# Study Guide: Antibody Mutations Against a Bacterial DUF4325 Protein

The target is a DUF4325 domain-containing protein from Bacteria; the chain shown may be one domain of it. The binder is an antibody Fv. No antibody here has been made or tested: structures and binding effects alike are computed.

Target sequence: MELKKILGSSLATNPKQGKSFFSSLNKAAKGSNEIEISFEGIELLSSAFLNESIGKFVMMFPDKESNVKFIYPSDQPIFETKVNDVLDNVKMGDKYDEWLENAQTH

Starting design, VH then VL: VH: QVQLVETGGGLVQPGGSLRLSCEASEIIISRHYMTWVRQAPGKGLEWVSLIKRDGSTDLSDSLKGRFTVSRDNSKNTMNLEMNSLRAGDTAVYYCARASPRPAWGMDVWGQGTTVTVSS VL: AIQLTQSPSSLSASVGDRVTITCQATHDVDLYLNWYQQKPGKAPKLLIYDVFTLHTGVPSRFSGSGFGTTFTFTISSLQPEDIATYFCHQTLSGPSIFGPGTKVEIK

The predicted pose of the binder on its target:
Amino acid sequence: MELKKILGSSLATNPKQGKSFFSSLNKAAKGSNEIEISFEGIELLSSAFLNESIGKFVMMFPDKESNVKFIYPSDQPIFETKVNDVLDNVKMGDKYDEWLENAQTH
Amino acid sequence: QVQLVETGGGLVQPGGSLRLSCEASEIIISRHYMTWVRQAPGKGLEWVSLIKRDGSTDLSDSLKGRFTVSRDNSKNTMNLEMNSLRAGDTAVYYCARASPRPAWGMDVWGQGTTVTVSS
Amino acid sequence: AIQLTQSPSSLSASVGDRVTITCQATHDVDLYLNWYQQKPGKAPKLLIYDVFTLHTGVPSRFSGSGFGTTFTFTISSLQPEDIATYFCHQTLSGPSIFGPGTKVEIK
Repeated sequence: MELKKILGSSLATNPKQGKSFFSSLNKAAKGSNEIEISFEGIELLSSAFLNESIGKFVMMFPDKESNVKFIYPSDQPIFETKVNDVLDNVKMGDKYDEWLENAQTH
Repeated sequence: QVQLVETGGGLVQPGGSLRLSCEASEIIISRHYMTWVRQAPGKGLEWVSLIKRDGSTDLSDSLKGRFTVSRDNSKNTMNLEMNSLRAGDTAVYYCARASPRPAWGMDVWGQGTTVTVSS
Repeated sequence: AIQLTQSPSSLSASVGDRVTITCQATHDVDLYLNWYQQKPGKAPKLLIYDVFTLHTGVPSRFSGSGFGTTFTFTISSLQPEDIATYFCHQTLSGPSIFGPGTKVEIK
């Protein structure tokens, strides 16, 4: 999956884009056991976007995290750090607990 | 409602000590990064300290050795112990939650408690 | 440590005016920059995180832009309730540092 092509933009900074990419991840996960996400050509990457896309996907499907692979541009070493921080926070954060509680009340 | 309430402020002489407390409701403090931020009269915001989810702490370099941050999970409180107080420590002290969503922003603040260091 | 500056330190504008505040960092903070509003006698309130993203309940007249070392905060149409001091805040590394603030007043 090429993020730039899916977003139609080199800017991955909007939570709405994140929700849209989350839907694409769900579709890809139904068709394959392995998902490759490429950040090639992305110029800006925010935690807000990642939390609503990759973070939400791993939060809802923690058994599929090992099936997701990432390709980072060599000139953007901070992208890997951002993705790892988002994934670590999903595993340890009470944001996950709060999300589960809200879903159970509805 | 998520609320943070600071207590323990007051008037103290130079060289004295105070203990501030931040009590949380509707959130579990130990599941968040929690901070102390102070604001001297007519001045900007100054970060004081952080306590992480794992209980590890960080303090502003100028305050190390005088201030200690701690957490009591059974009372759902964060504390700031202030020793060897100086006139320059006069400020409103806020507790705040930092959350990864939103981007380690401080999205919940208390109303603050005032510390006055005066002879 | 990373230092932040803000310009201007204060400004006056009319209701309906576009207001722009600049924050400058001494080191590259990427997108790890947030904006806060503080009204007199009140605690700060988070407005914008990750440079661009409005916090829940923040009106759409507020916006942010920038990357790296230079960031802007904009109020597209100033309202009377926007009288406050605005702070930028970097979260890339500890200690997390606030800018000195910009006071916004109505003419």

The site combines helix residues (S47, A48, N51, I78, K82, D85, V86, D88, N89, V90, M92, E98, W99) with loop residues (T13, L44, L45, S46, G93, D94, Y96). In the starting design, the light chain mainly covers L44 to A48, I78 and K82, while the heavy chain mainly covers N51 and N89 to D97. Binder residues carry H: or L: and are numbered sequentially along each chain; residues without a prefix belong to the target. Each design mutates the working design, which changes only when a new one ranks better.

## Design 1

Q: What do H:P100T (CDR-H3) + L:Y32K (CDR-L1) + L:D50E (CDR-L2) do to the starting design?

A: Predicted affinity falls sharply, so the start remains the working design. Before, H:P100 touches N89, L:Y32 lies against K82, and L:D50 contacts S46 and S47 and hydrogen-bonds to the backbone of S47 and A48. The new complex has no reliable modelled arrangement. Loss of the aromatic ring at L:32 may contribute, but the three mutations are not separated.

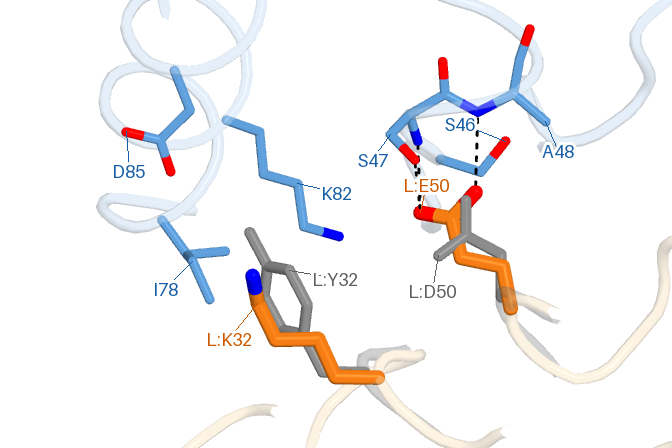
L:D50E and L:Y32K near target residues S46, S47, A48, I78, K82 and D85, with old side chains gray, new ones orange and the target blue. The close-ups each come from a single predicted structure, whose polar contacts are dashed; the text goes by what most predictions agree on, which may be fewer bonds.

## Design 2

Q: How does L:D30G + L:L31V, both in CDR-L1, compare?

A: It ranks worse in silico and is not kept. L:D30 contacts I78 and forms a salt bridge with K82; L:G30 has no steady contact. L:V31 keeps L:L31's contact with S46 and adds L44. Nearby gains, including a hydrogen bond from L:Y32 to the L45 backbone, do not compensate. The lost charge pair with K82 is a plausible reason.

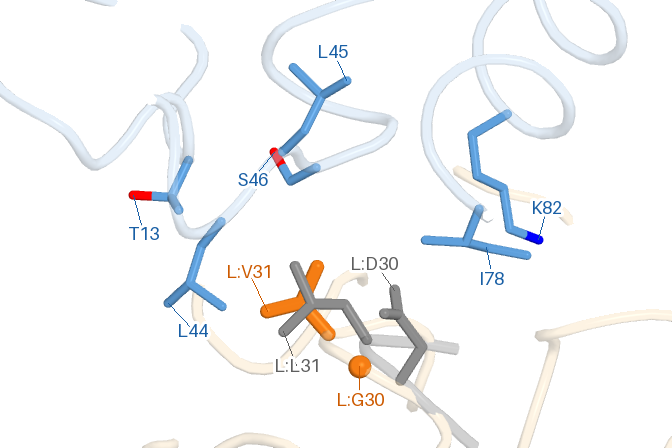
L:L31V and L:D30G near target residues L44, S46, I78 and K82.

## Design 3

Q: What follows from H:I28T + H:H32N (both CDR-H1) + H:R101F (CDR-H3) + L:G94T (CDR-L3)?

A: This design outperforms the start in silico and becomes the working design. H:R101 touches N51 and K95, with a backbone hydrogen bond to K95; H:F101 contacts N51 and N89 instead. H:T28 grazes D94, H:N32 loses H:H32's contacts there, and L:94 is idle throughout. The pose also shifts. Replacing a positive charge beside K95 with an aromatic ring may help, though credit belongs to the set.

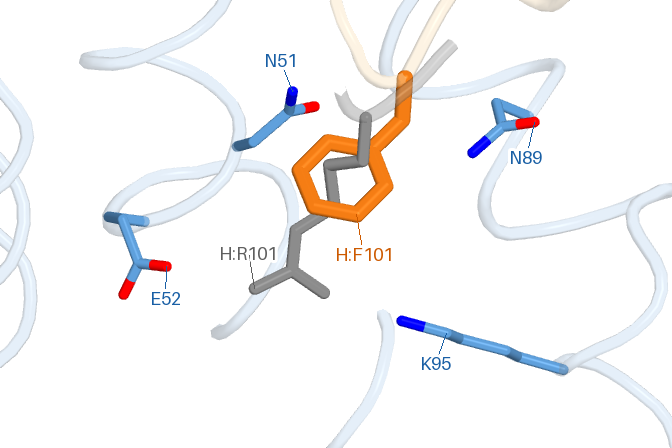
H:R101F near target residues N51, E52, N89 and K95.

## Design 4

Q: What is the effect of H:T28I + H:F101L + L:L31M + L:D50Y?

A: It is computed to be strongly unfavorable, and the working design stands. The mutations touch H:T28's slight contact with D94, H:F101's with N51 and N89, L:L31's with S46, and L:D50's contacts and hydrogen bonds at S46 to A48. No replacement contacts can be read with confidence. Leucine lacks phenylalanine's ring, one possible factor among four.

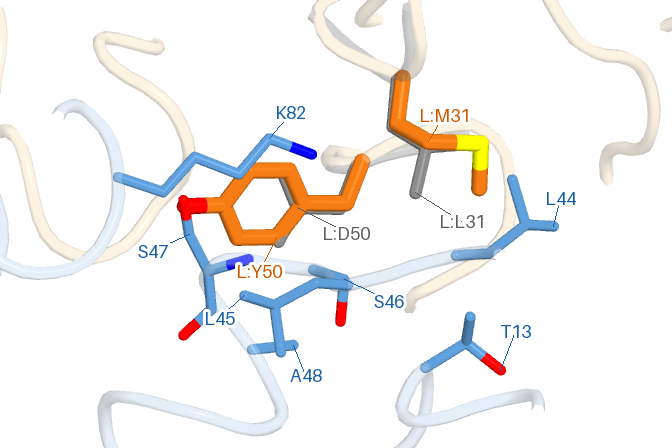
L:D50Y and L:L31M laid onto the earlier design's pose, near target residues L44, S46, S47, A48 and K82.

## Design 5

Q: How does a largely rebuilt light-chain patch fare, with L:D30G + L:L31Y + L:Y32E + L:D50E?

A: It underperforms by a wide margin in silico and is dropped. In the working design L:D30 pairs with K82 and touches I78, L:Y32 contacts both of those residues, L:L31 meets S46, and L:D50 holds S46 to A48. The model offers no dependable view of the replacements. Glycine's lack of charge at L:30 probably hurts, but four changes overlap.

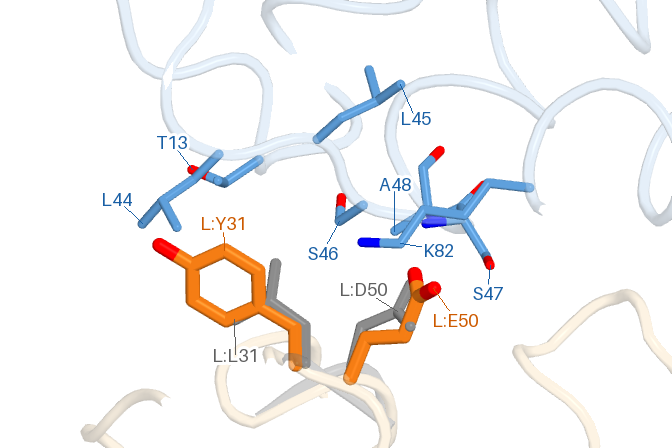
L:D50E and L:L31Y laid onto the earlier design's pose, near target residues L44, S46, S47, A48 and K82.

## Design 6

Q: What do L:L31V + L:Y32V (CDR-L1) + L:F52S (CDR-L2) do?

A: Together they are expected to give a much weaker binder, so none is carried forward. L:L31 contacts S46, L:Y32 contacts I78 and K82, and L:F52 contacts T13. The variant's interface cannot be modelled with confidence. All three new side chains are smaller, which suggests lost contact surface.

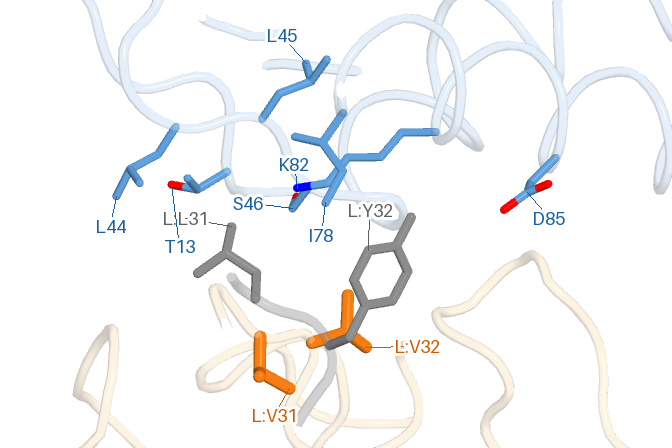
L:L31V and L:Y32V laid onto the earlier design's pose, near target residues L44, S46, I78 and K82.

## Design 7

Q: How does H:R97K (CDR-H3) + L:D30Q + L:Y32R rank?

A: Far worse in silico; the working design is unchanged. H:R97 has no steady contact to lose, whereas L:D30 and L:Y32 both engage I78 and K82. No trustworthy pose emerges. Glutamine is neutral, so it cannot replace L:D30's salt bridge with K82, a likely part of the problem.

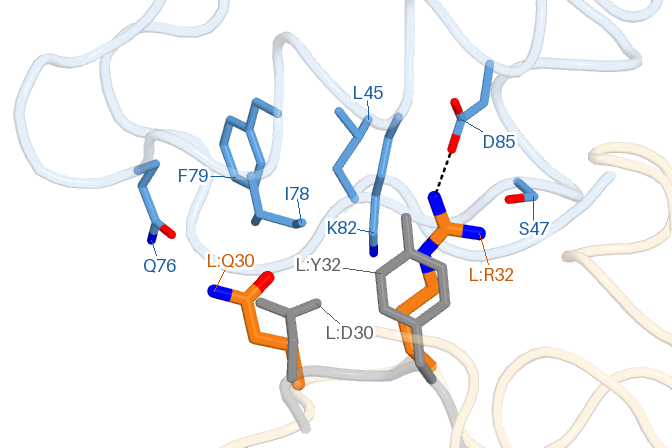
L:Y32R and L:D30Q near target residues L45, I78, K82 and D85.

## Design 8

Q: What about H:S99N (CDR-H3) + L:Y32M + L:D50N?

A: Predicted affinity drops steeply, and the set is rejected. H:S99 makes no steady contact beforehand; L:Y32 covers I78 and K82, and L:D50 contacts S46 and S47 and hydrogen-bonds to the backbone of S47 and A48. The new contacts are unresolved. Asparagine lacks aspartate's charge, which may matter at L:50, but no mutation is isolated.

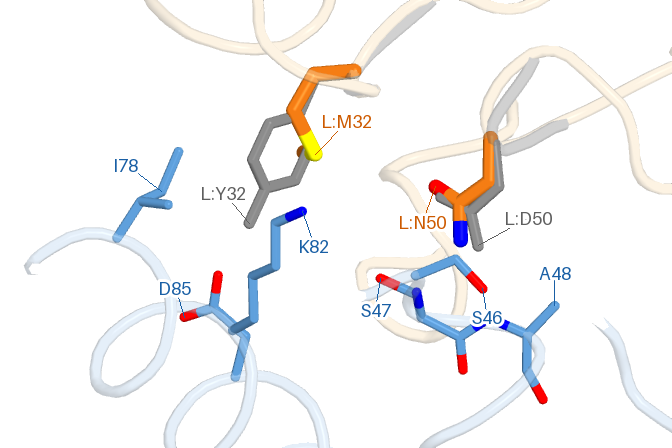
L:D50N and L:Y32M laid onto the earlier design's pose, near target residues S46, S47, A48, I78 and K82.

## Design 9

Q: What happens with H:R53S (CDR-H2) + H:F101I + L:L31F?

A: The design is computed to be highly unfavorable and goes no further. H:R53 hydrogen-bonds to N89 and touches M92, H:F101 contacts N51 and N89, and L:L31 meets S46. The altered interface is too uncertain to interpret. Serine is much smaller than arginine, so lost reach at H:53 is one possible cause.

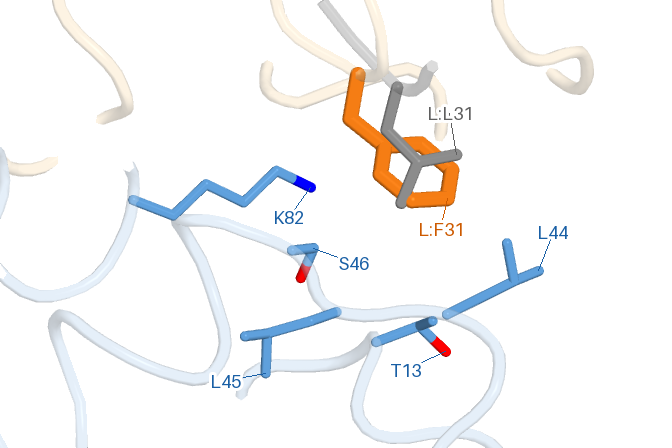
L:L31F near target residues T13, L44, L45, S46 and K82.

## Design 10

Q: How do H:E26T (CDR-H1) + H:P100N + L:D50S perform?

A: They underperform severely in silico, leaving the working design in place. H:E26 is idle, H:P100 touches N89, and L:D50 contacts S46 and S47 and bonds to the backbone of S47 and A48. The prediction does not settle on new contacts. Serine at L:50 is smaller and uncharged, a possible but unisolated cause.

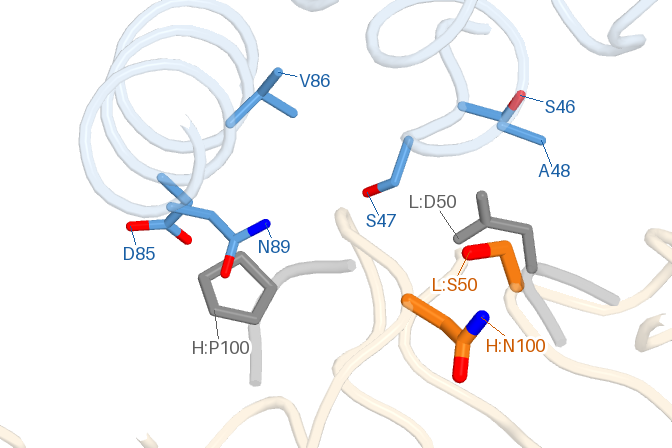
L:D50S and H:P100N laid onto the earlier design's pose, near target residues S46, S47, A48 and N89.

## Design 11

Q: What is the outcome of H:N32H + H:D54S (CDR-H2) + H:F101R + L:L92N (CDR-L3)?

A: It is expected to be a far weaker binder and is not adopted. Here the contacts are readable: H:R101 only grazes N51 and N89, where H:F101 made firm contact. L:N92 loses a faint touch on I78, H:32 and H:54 are idle before and after, and the pose shifts. Swapping an aromatic ring for a charged chain plausibly weakens H:101.

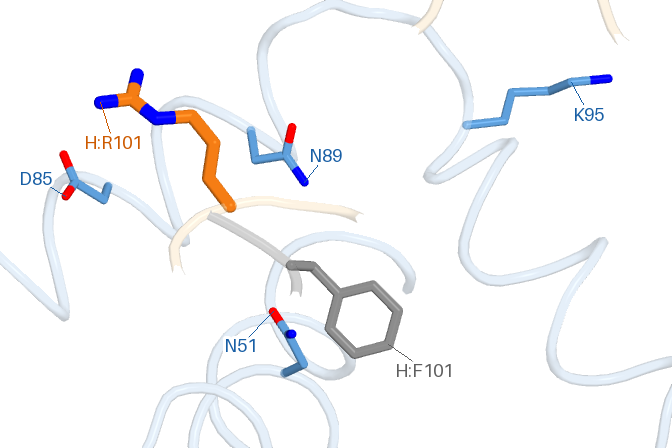
H:F101R near target residues N51, D85, N89 and K95.

## Design 12

Q: What do H:N32H + H:A103G (CDR-H3) + L:D30E + L:L31G do?

A: Predicted affinity falls heavily, and the working design remains. H:N32 has no steady contact and H:A103 only a slight one with S47, while L:D30 engages I78 and K82 and L:L31 meets S46. The new arrangement is unclear. L:E30 retains the negative charge, but glycine at L:31 removes a nonpolar side chain, which may cost contact.

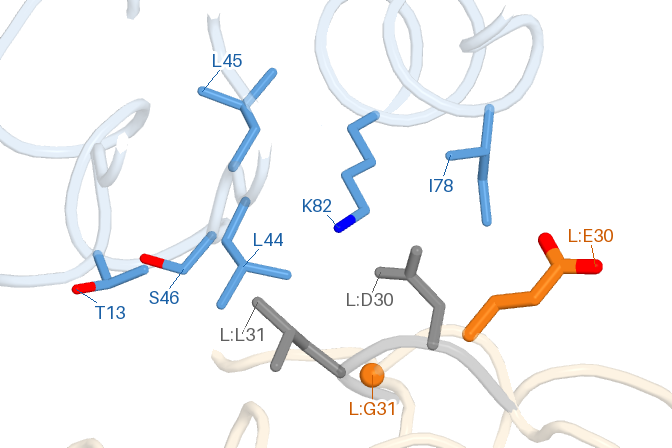
L:D30E and L:L31G laid onto the earlier design's pose, near target residues L44, S46, I78 and K82.

## Design 13

Q: How does the smaller set H:P100S + L:D50E compare?

A: It is predicted to be about level with the working design, so it is not carried forward. H:S100 exchanges proline's contact with N89 for a hydrogen bond. L:E50 keeps all of L:D50's interactions and adds a hydrogen bond to S47. Elsewhere, H:R53 loses M92 and L:Y49 loses A48; these losses may offset the gains.

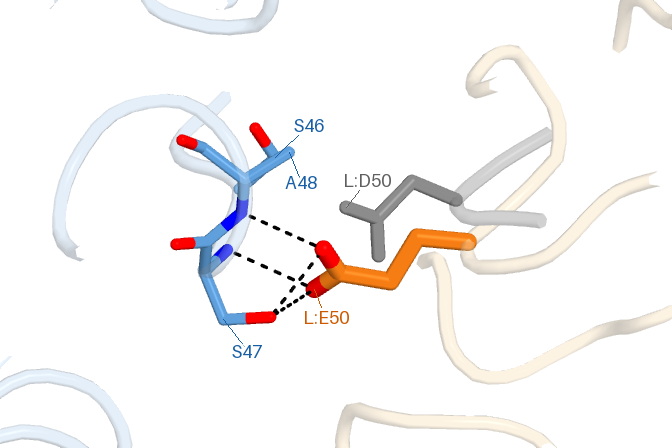
L:D50E near target residues S46, S47 and A48.

## Design 14

Q: What happens with L:L31F + L:Y49R (framework)?

A: This pair ranks far worse in silico and is discarded. L:L31 sits against S46 and L:Y49 against A48, but their replacements have no reliable modelled placement. A charged arginine may suit nonpolar A48 less well than tyrosine, though L:L31F could also be responsible.

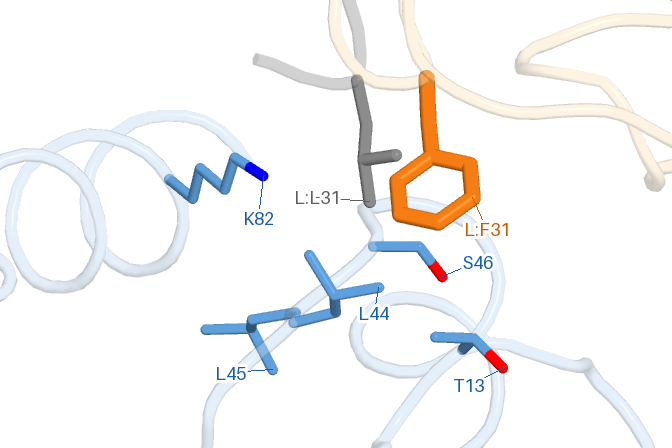
L:L31F near target residues T13, L44, L45, S46 and K82.

## Design 15

Q: How does H:R53K + L:Y32D fare?

A: It is computed to be strongly unfavorable, so nothing changes. H:R53 bonds to N89 and touches M92; L:Y32 contacts I78 and K82. The new contacts cannot be trusted. Lysine keeps the positive charge at H:53, while aspartate loses the ring at L:32, perhaps the costlier change.

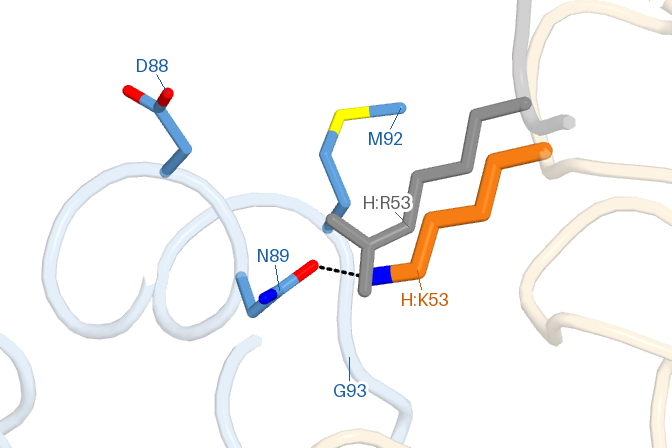
H:R53K near target residues D88, N89, M92 and G93.

## Design 16

Q: What do H:D58E (CDR-H2) + H:S99N do?

A: They outperform the working design in silico and replace it. H:58 makes no steady contact either way, but H:N99 now touches M92, where serine had no partner. With a shifted pose, H:Y33 gains a hydrogen bond to D88 and contact with M92, and H:F101 reaches S47; L:T53 loses P15. Asparagine's larger side chain may help it reach M92, but the pair shares the credit.

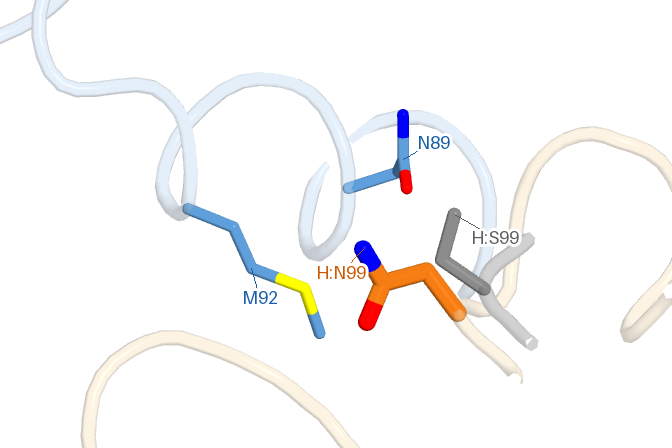
H:S99N near target residues N89 and M92.

## Design 17

Q: What follows from H:P100A + H:P102V (both CDR-H3) + L:F52L?

A: Predicted affinity rises, and all three mutations join the working design. H:A100 keeps D85 and N89 but gives up M92, H:102 remains idle, and L:L52 only grazes T13. These direct changes do not explain the gain. Elsewhere, H:N32 bonds to D94, H:R53 to N89, and H:R31 touches G93, though H:R31 loses its salt bridge with D97 and H:Y33 loses D88 and M92.

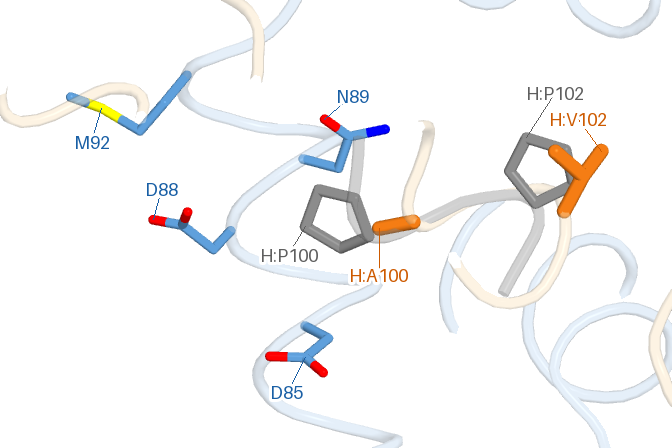
H:P100A and H:P102V near target residues D85, D88, N89 and M92.

## The final design

The last working design is the best overall, and it ranks far better than the start in silico.

Final design, VH then VL: VH: QVQLVETGGGLVQPGGSLRLSCEASEITISRNYMTWVRQAPGKGLEWVSLIKRDGSTELSDSLKGRFTVSRDNSKNTMNLEMNSLRAGDTAVYYCARANAFVAWGMDVWGQGTTVTVSS VL: AIQLTQSPSSLSASVGDRVTITCQATHDVDLYLNWYQQKPGKAPKLLIYDVLTLHTGVPSRFSGSGFGTTFTFTISSLQPEDIATYFCHQTLSTPSIFGPGTKVEIK

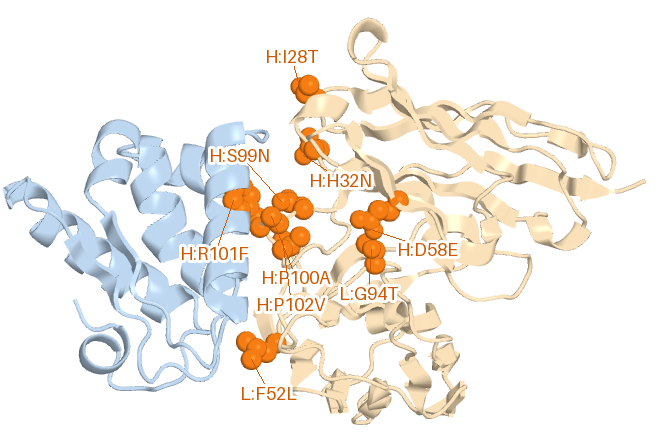
The whole final complex, with the target pale blue, the binder pale orange and side chains that differ from the start as orange spheres.

## What this target wants from a binder

The predictions favor an aromatic residue at H:101. In the final model, H:F101 contacts N51, V86, N89, V90, Y96 and W99; leucine, isoleucine and arginine there all appear in poorly ranked sets. Around it, H:R53 pairs with D88 and bonds to N89, H:N99 bonds to N89, and H:W104 bonds to D85. Serine and lysine at H:53 fare badly, but only alongside other mutations. H:100 seems to accept a small residue: alanine belongs to a better design and serine to a level one.

On the light chain, the safest course is to keep L:D30, whose negative charge meets K82, L:L31 against L44 and S46, and L:Y32 over I78 and K82. Every set that changes any of these ranks worse, although none tests one alone. An acidic residue also looks best at L:50, beside S46 to A48: glutamate is tolerated in one pair, while tyrosine, asparagine and serine appear only in failing sets.

What to avoid, then, is trading the ring at H:101 or L:32 for a non-aromatic side chain, neutralizing L:30 or L:50, or altering several light-chain contacts at once. These are lessons about predicted binding; whether any of these designs really binds is unknown.